Researcher: The target is a bacterial L-ectoine synthase, the enzyme that completes the synthesis of ectoine. The binder is an antibody Fv, with VH and VL each numbered sequentially.

Target sequence: MIVRYAEQEVNGPNYSTFETGTSLRLLTRVDGVGFSFHDTHLLANSTLNLWYKNHIEANYIIEGEGELENLETGEVFPVRPGFMYTLDKNDRHQMRTTTAMRIICVFTPALVGSEKHDQDGSYPLL

Starting design: VH: EVQLVESGGGLVQPGGSLRLSCAASGFTDNFKLYHWVRQAPGKGLEWVAYILADSNNKSYADSVKGRFTISADTSKNTAYLQMNSLRAEDTAVYYCARSTYPEFLSLAYWGQGTLVTVSS VL: DIQMTQSPSSLSASVGDRVTITCRASQSSVSSVAWYQQKPGKAPKLLIYSTSSLQSGVPSRFSGSRSGTDFTLTISSLQPEDFATYYCQQGYSDPWTFGQGTKVEIK

The predicted pose of the binder on its target:
């Protein structure tokens, strides 16, 4: 059983800030459970261009509103609390926040915890 | 002990400039979302700006856009508010405040405030 | 911009009374608010975050709730030290906004 409190983890190596917010990686590869688990916060009025070439990501919106666009198809989905989406085919996508947003993210294969998005919006395999 | 200490307030003529500082100490978390909130004499609270220090992401109230600039020096754990083209309605106590992870939509920590008076 | 409208603007109550302050968000997209207490000459103090979560060190007589766009701060049994002005605040959308405040006076 693995137990963590987010406020105790924010001073460690698994906390990352980026231009539009923060990501706290509460489970990582060394935990050995086959996926990583992230508590992500986005600032309002932000746009993220993302393309996870090396991972499948599932996302669950706890707070916030915005839009999700599949950049391959042009389809746009309203984002609100209770919305789930999964990038199961390495889908290029854009998240546009209207309000501040909190997202629970799950990646497989697991992140090491130190990864940052590259120029294409992917995490490298480590 | 967690502490936010504002400085740089004072008396200034309309059209003048001031730079406020907010020195942070005792914080153990890396979530550095700094805010400025002001309160005119006898009035309520008005949010002014925030900065997420590590990302340099900023937001401003409409009343100060184009005149005020928020910035941060993460090596000094200090946030700043550069106030230009000051007007009489900018007269207020200016508070530095900080959100904390995981709750980023509220202001858990406040400084004591610094008074800015804009008058001829 | 999201407006936060507090009511009442002031009230008088006796020690032991149940006090209720309401804050209405101008948009239904506001899903949470914070509540602050401010005493004369002092900085505001966070009481409630995320609508109903009590900040560490805040007495349990304070509570918060939501019904639609109406957010409520309740003091279940008013104490002499609760004489202050109370503010609600949203940070859900930029710009961040406060309610205009509610002054609570002890009768």
């Amino acid at each position: 059983m693995i137990v963590r409190y987010a406020e105790q983890e924010v001073n460690g190596p698994n906390y990352s800030t980026f231009e539009t917010g923060t990501s706290l990686r509460l489970l990582t590869r060394v935990d050995g459970v086959g996926f990583s688990f992230h508590d992500t916060h986005l600032l309002a009025n932000s746009t993220l261009n993302l393309w996870y070439k090396n991972h499948i990501e599932a996302n669950y919106i706890i707070e916030g509103e915005g839009e999700l666009e599949n950049l391959e198809t042009g389809e746009v989905f309203p984002v609100r609390p209770g919305f789930m989406y999964t990038l199961d085919k390495n889908d290029r996508h854009q998240m546009r926040t209207t309000t501040a947003m909190r997202i629970i993210c799950v990646f497989t294969p697991a992140l090491v915890g130190s990864e940052k998005h590259d120029q294409d919006g992917s995490y490298p395999l480590l | 002990e967690v502490q936010l200490v504002e400085s740089g307030g004072g008396l200034v003529q309309p059209g003048g400039s001031l730079r406020l500082s907010c020195a942070a100490s005792g914080f153990t978390d890396n979530f550095k979302l700094y805010h400025w909130v002001r309160q005119a004499p006898g009035k309520g609270l008005e949010w002014v700006a925030y900065i997420l220090a590590d990302s340099n992401n900023k937001s401003y109230a409409d009343s100060v856009k184009g005149r005020f600039t928020i910035s941060a020096d993460t090596s000094k754990n200090t946030a700043y508010l550069q106030m230009n083209s000051l007007r009489a309605e900018d007269t207020a106590v200016y508070y530095c405040a900080r959100s904390t992870y995981p709750e980023f939509l509220s202001l858990a920590y406040w400084g004591q405030g610094t008074l800015v008076t804009v008058s001829s | 911009d999201i407006q936060m409208t507090q009511s009442p603007s002031s009230l008088s109550a006796s020690v032991g009374d149940r006090v209720t302050i309401t804050c209405r968000a101008s948009q239904s997209s506001v899903s949470s608010v914070a509540w602050y207490q401010q005493k004369p000459g002092k900085a505001p103090k966070l009481l409630i975050y995320s609508t109903s979560s009590l900040q560490s060190g805040v007495p349990s007589r304070f509570s918060g709730s939501r019904s639609g766009t109406d957010f409520t701060l309740t003091i279940s049994s008013l104490q002499p030290e609760d004489f202050a002005t109370y503010y609600c605040q949203q940070g859900y959308s930029d710009p961040w906004t406060f309610g205009q405040g509610t002054k609570v006076e002890i009768k």

Where is the site?

Modeller: It spans a helix carrying Glu7 and Val10, strands carrying Tyr15, Thr17, Asp39 and His41, and loops carrying Asn11, Leu43 and Thr98 to Ala100. At the start, VH Tyr101 lies among the target's Val10, Tyr15, Leu24 and His41, while VL Tyr92 meets the Ala100 loop. None of these binders has been made or assayed, so every structure and outcome is a prediction.

Researcher: What happens with VL glycine 91 to lysine and VL serine 93 to glycine?

Modeller: This mutant is expected to be a much weaker binder. Gly91 only grazes the target's Ala100, and Ser93 its Thr99. The mutant has no reliable placement, so its contacts are unknown. Lysine may crowd the loop or glycine may loosen it.

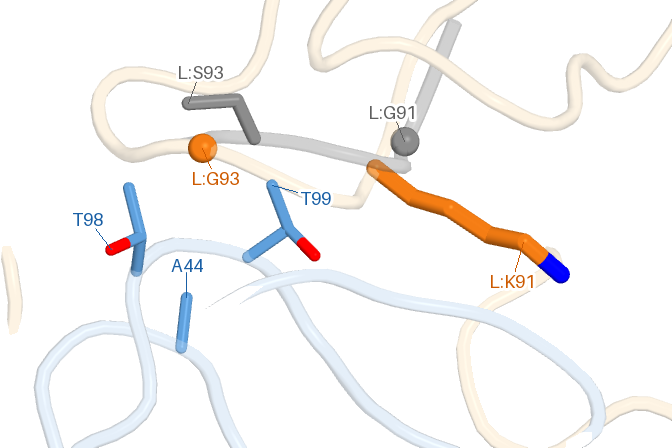
VL glycine 91 to lysine and serine 93 to glycine near the target's Ala44, Thr98 and Thr99, with old side chains gray, new ones orange and target residues blue. These views use one predicted model apiece and draw its polar contacts as dashes; the text follows the consensus of the predictions, so the two can differ.

Researcher: And VH phenylalanine 31 to tyrosine with VH tyrosine 101 to phenylalanine?

Modeller: That is a predicted loss. Phe31 rests against the target's Tyr15 and Thr22, and Tyr101 hydrogen-bonds to its Asp39. The replacements add a hydroxyl to one ring and remove it from the other, but the resulting pose is too uncertain to show which matters.

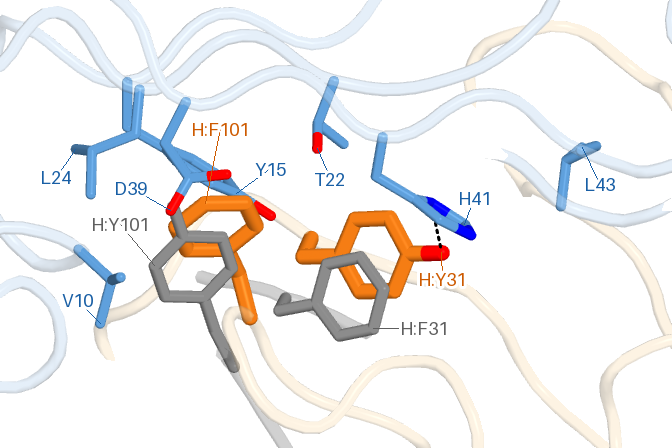
VH phenylalanine 31 to tyrosine and tyrosine 101 to phenylalanine, with the target's Tyr15, Thr22, Asp39 and His41.

Researcher: What about VH aspartate 54 to tyrosine and VH leucine 105 to phenylalanine?

Modeller: The prediction is a large loss. Asp54 has no lasting target contact, and Leu105 just brushes the target's Glu63 and Ala100. The new rings may not fit, though without a dependable pose that is a guess. The starting design remains the current lead.

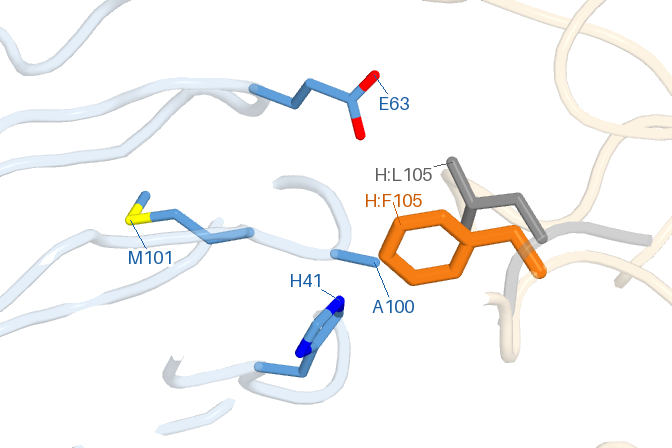
VH leucine 105 to phenylalanine, near the target's His41, Glu63, Ala100 and Met101.

Researcher: How about VL tyrosine 92 to asparagine and VL serine 93 to tyrosine?

Modeller: This one is expected to be a stronger binder, and it becomes the current lead. Asn92 gives up tyrosine's contacts with the target's Gly64 and Thr99 but keeps the backbone-to-backbone hydrogen bond with Ala100. Tyr93 covers the target's Thr98 and Thr99, where serine hardly reaches. VL Asp94 also picks up the target's Ala44, and VH Leu52 its Thr17. The ring may be better placed one position along, although neither replacement is seen alone.

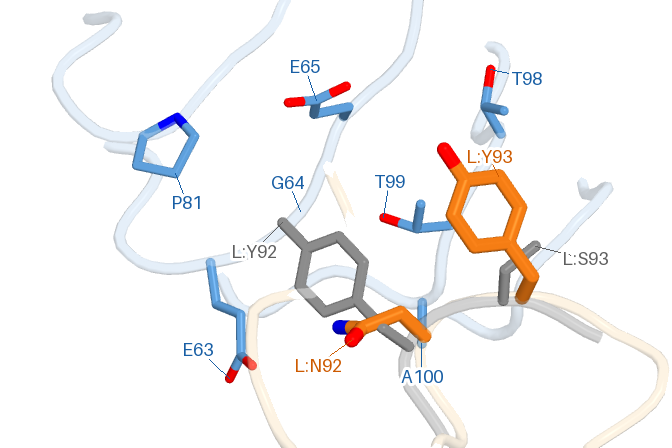
VL tyrosine 92 to asparagine and serine 93 to tyrosine, with the target's Gly64, Thr98, Thr99 and Ala100.

Researcher: What does VH asparagine 30 to glutamate do?

Modeller: Predicted binding is about unchanged, so the current lead stays. Glutamate keeps asparagine's contact with the target's Tyr15 but loses its hydrogen bond to the Val10 backbone, perhaps because a carboxylate cannot donate one. Other contacts shift, with no net benefit.

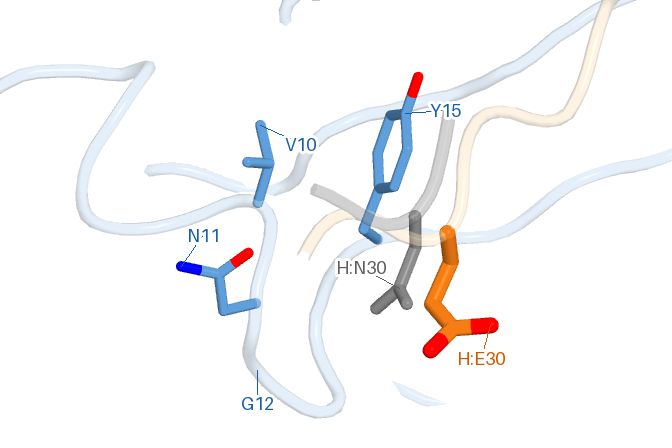
VH asparagine 30 to glutamate, beside the target's Val10, Asn11 and Tyr15.

Researcher: And VH asparagine 30 to tyrosine with VL tyrosine 93 to threonine?

Modeller: A weaker binder is expected. Tyr30 lies against the target's Val10 and Tyr15 without the hydrogen bond. Thr93 scarcely reaches the target's Thr99, and VL Asp94 loses Ala44. Since the glutamate mutant drops the same hydrogen bond at no evident cost, the missing VL ring is a plausible cause, though bulk at VH 30 could contribute.

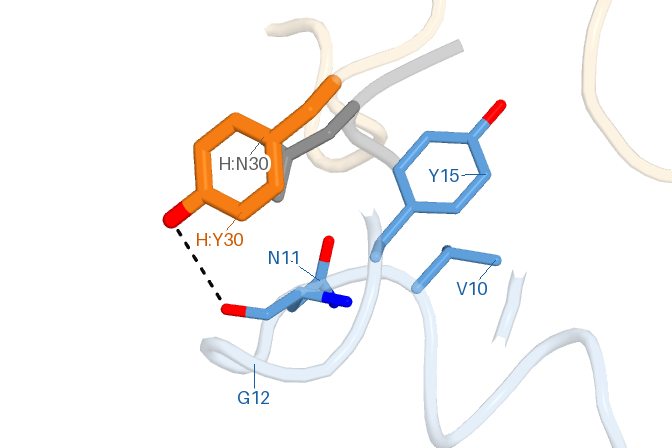
VH asparagine 30 to tyrosine, beside the target's Val10, Asn11 and Tyr15.

Researcher: What comes of VL asparagine 92 to glycine and VL aspartate 94 to tyrosine?

Modeller: A large predicted loss. In the current lead, Asn92 pairs with the target's Ala100 backbone and Asp94 touches its Ala44. The mutant cannot be placed with confidence. Glycine could make the paired backbone too flexible, or tyrosine could be too big beside Ala44.

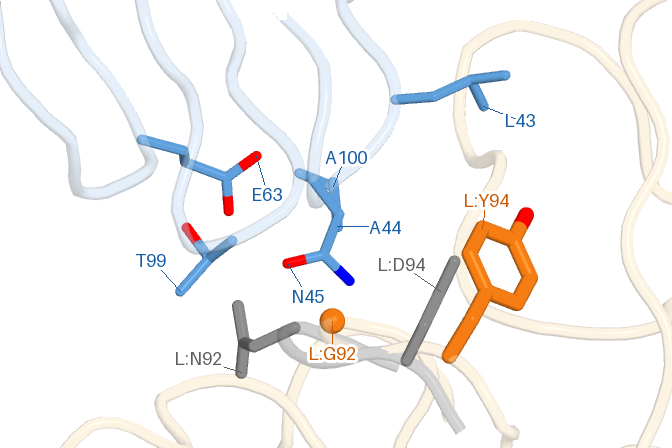
VL asparagine 92 to glycine and aspartate 94 to tyrosine, near the target's Ala44, Thr99 and Ala100.

Researcher: Take VH tyrosine 50 to lysine with VL asparagine 92 to aspartate.

Modeller: That mutant is expected to be a far weaker binder. Lys50 retains little of tyrosine's contact with the target's hydrophobic Leu43. Asp92 keeps the backbone bond and touches the target's Thr99, but brings a negative charge close to its Glu63. Lost packing and charge repulsion are both credible causes.

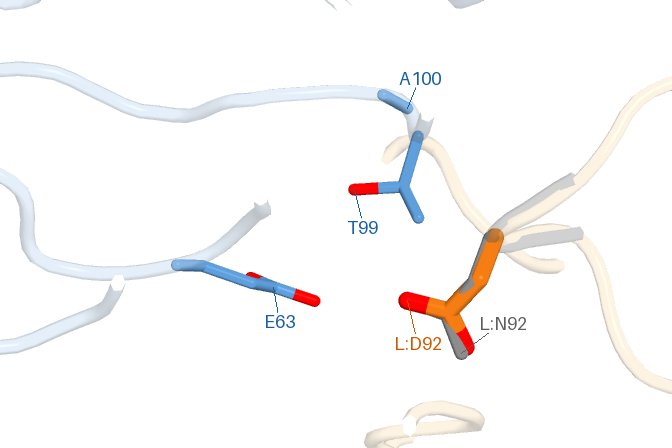
VL asparagine 92 to aspartate, near the target's Glu63, Thr99 and Ala100.

Researcher: What about VH phenylalanine 31 to methionine and VH tyrosine 101 to isoleucine?

Modeller: There is no clear predicted change, and neither is kept. Met31 reaches the target's Tyr15 and Thr22 as phenylalanine does. Ile101 keeps Val10 but loses Ala6, Tyr15, Leu24, His41 and the hydrogen bonding to Asp39, while VH Phe104 gains the target's Leu42. The contacts don't explain why so much can go. The result also argues against blaming the earlier phenylalanine 101 mutant's loss simply on the Asp39 bond.

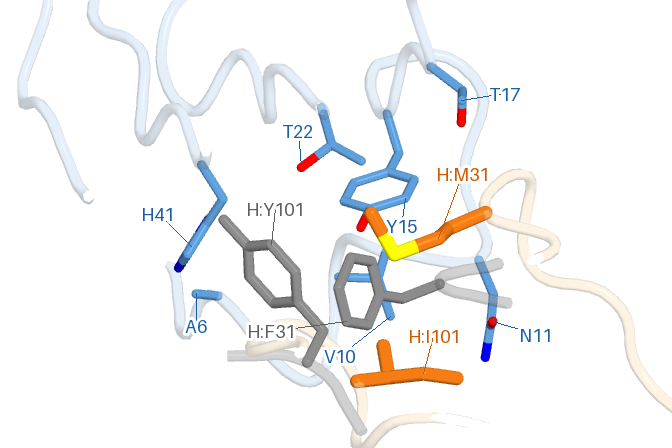
VH phenylalanine 31 to methionine and tyrosine 101 to isoleucine, with the target's Val10, Tyr15, Thr22 and His41.

Researcher: And VL serine 29 to alanine with VL serine 32 to leucine?

Modeller: Binding is expected to stay much the same, so the current lead holds. The serines skim the target's Glu65 and Glu63, respectively, and the replacements sit more closely against them. Nonpolar side chains offer these acids no hydrogen bond or opposite charge, which may be why closeness adds little.

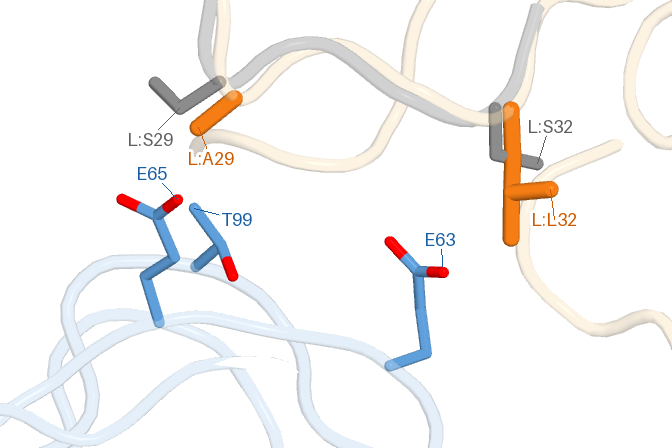
VL serine 29 to alanine and serine 32 to leucine, near the target's Glu63 and Glu65.

Researcher: What of VH phenylalanine 31 to tyrosine with VH phenylalanine 104 to tryptophan?

Modeller: The pair gives a predicted gain and becomes the current lead. Tyr31 keeps the target's Tyr15 and Thr22. Trp104 keeps His41 and Ala100 and extends to Met101. VH Asn30 gains a hydrogen bond to the target's Asn11 backbone, while VH Tyr101 loses Tyr15 and VH Pro102 loses its backbone bond to His41. The broader ring may fill this patch better, but the credit belongs to the pair.

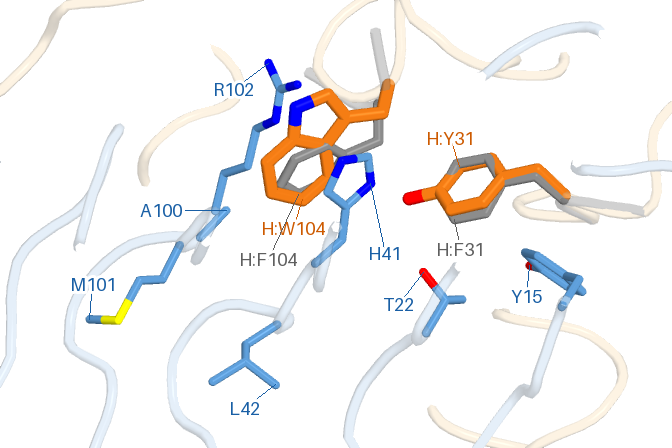
VH phenylalanine 31 to tyrosine and phenylalanine 104 to tryptophan, with the target's Tyr15, Thr22, His41, Ala100 and Met101.

Researcher: How does VH proline 102 to tyrosine fare?

Modeller: It is expected to be a stronger binder and is carried forward. Proline has no persistent target contact in the current lead, whereas tyrosine lies against the target's Glu7 and hydrogen-bonds to it. VH Tyr101 regains the target's Tyr15 as VH Tyr31 loses it. This replacement stands alone, so the gain is its own, probably because it has both the reach and a hydroxyl suited to a carboxylate.

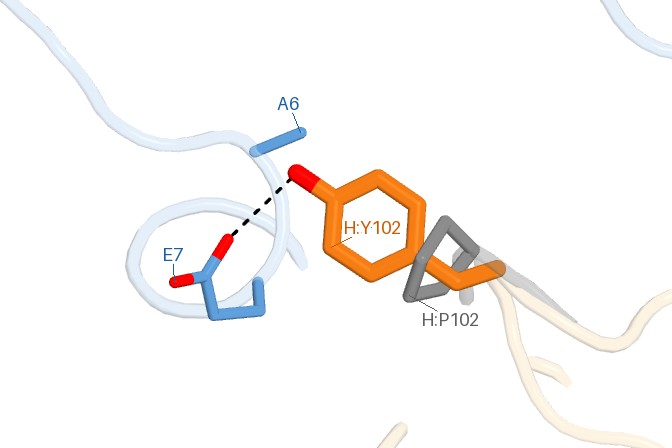
VH proline 102 to tyrosine, beside the target's Ala6 and Glu7.

Researcher: And VH leucine 52 to tyrosine?

Modeller: Here the predicted loss is large. Tyrosine keeps leucine's contacts with the target's Thr17, Gly21 and Leu43, and adds a hydrogen bond to the Gly21 backbone. VH Ser55 gains one to the target's Glu19 backbone too. However, VH Tyr50 loses Leu43, VH Asp54 loses Thr17 and VH Asn30 loses its bond to Asn11. The larger ring may push its neighbours out of place.

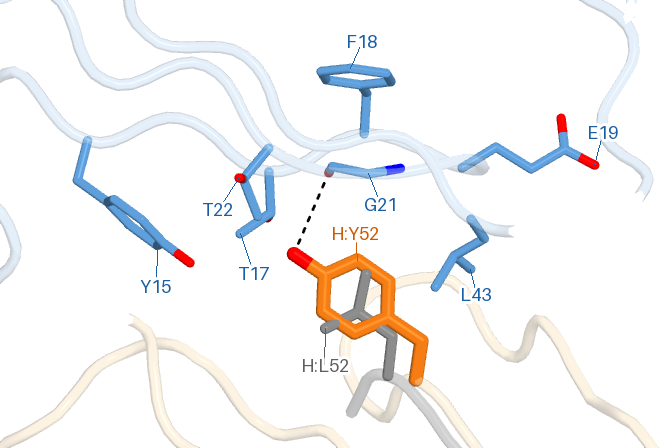
VH leucine 52 to tyrosine, among the target's Thr17, Glu19, Gly21 and Leu43.

Researcher: What about VH leucine 52 to aspartate with VH tyrosine 102 to arginine?

Modeller: This is expected to be a weaker binder. Asp52 holds none of leucine's contacts, perhaps being too short and polar for that patch. Arg102 only grazes the target's Glu7 despite its opposite charge, and tyrosine's hydrogen bond is gone. Either could account for the loss.

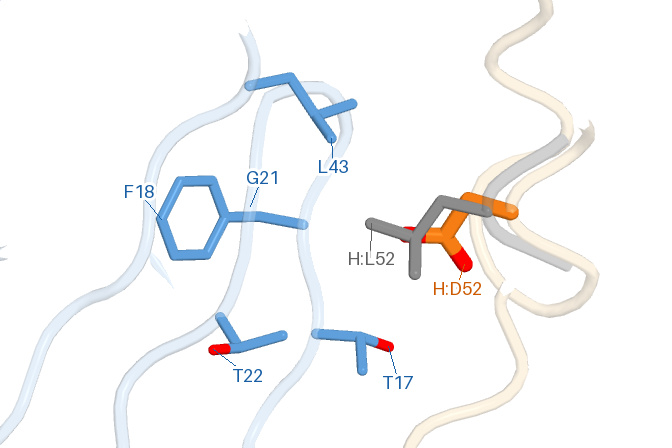
VH leucine 52 to aspartate, near the target's Thr17, Gly21 and Leu43.

Researcher: Which design is best overall?

Modeller: The current lead, with VH Tyr31, Tyr102 and Trp104 and VL Asn92 and Tyr93. It is expected to be a far stronger binder than the start, and its interface is modelled with confidence.

Final design: VH: EVQLVESGGGLVQPGGSLRLSCAASGFTDNYKLYHWVRQAPGKGLEWVAYILADSNNKSYADSVKGRFTISADTSKNTAYLQMNSLRAEDTAVYYCARSTYYEWLSLAYWGQGTLVTVSS VL: DIQMTQSPSSLSASVGDRVTITCRASQSSVSSVAWYQQKPGKAPKLLIYSTSSLQSGVPSRFSGSRSGTDFTLTISSLQPEDFATYYCQQGNYDPWTFGQGTKVEIK

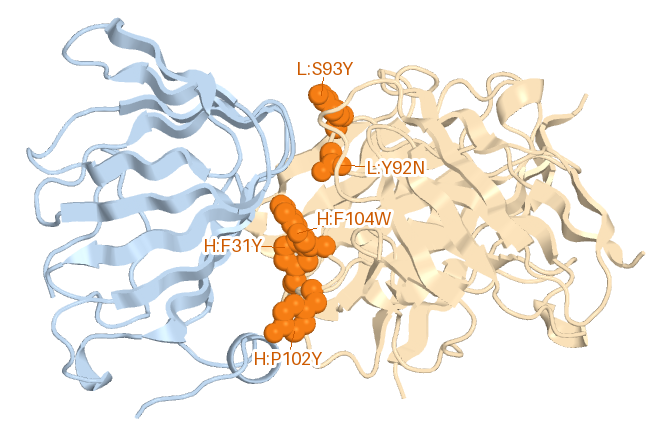
The whole final complex, with the target pale blue, the binder pale orange and side chains that differ from the start as orange spheres.

Researcher: So what does this target want from a binder?

Modeller: The predictions favor aromatic side chains at particular spots. VH Tyr102, bonding to the target's Glu7, has the clearest support. VH Trp104 against the target's His41 and Ala100 to Arg102, VH Tyr31 against Thr22, and VL Tyr93 against Thr99 are supported as members of pairs. They also favor VH Tyr50 and a compact, nonpolar Leu52 around the target's Leu43, and a neutral VL Asn92 whose backbone pairs with Ala100. VH Tyr101 makes broad contact, yet isoleucine is tolerated there alongside VH Met31.

They disfavor a ring at VH 52 and, with less certainty because those replacements come in pairs, charges near the target's Leu43, an acid near its Glu63, and glycine at VL 92 or 93. A new hydrogen bond is not enough for a predicted gain when the surrounding contacts suffer.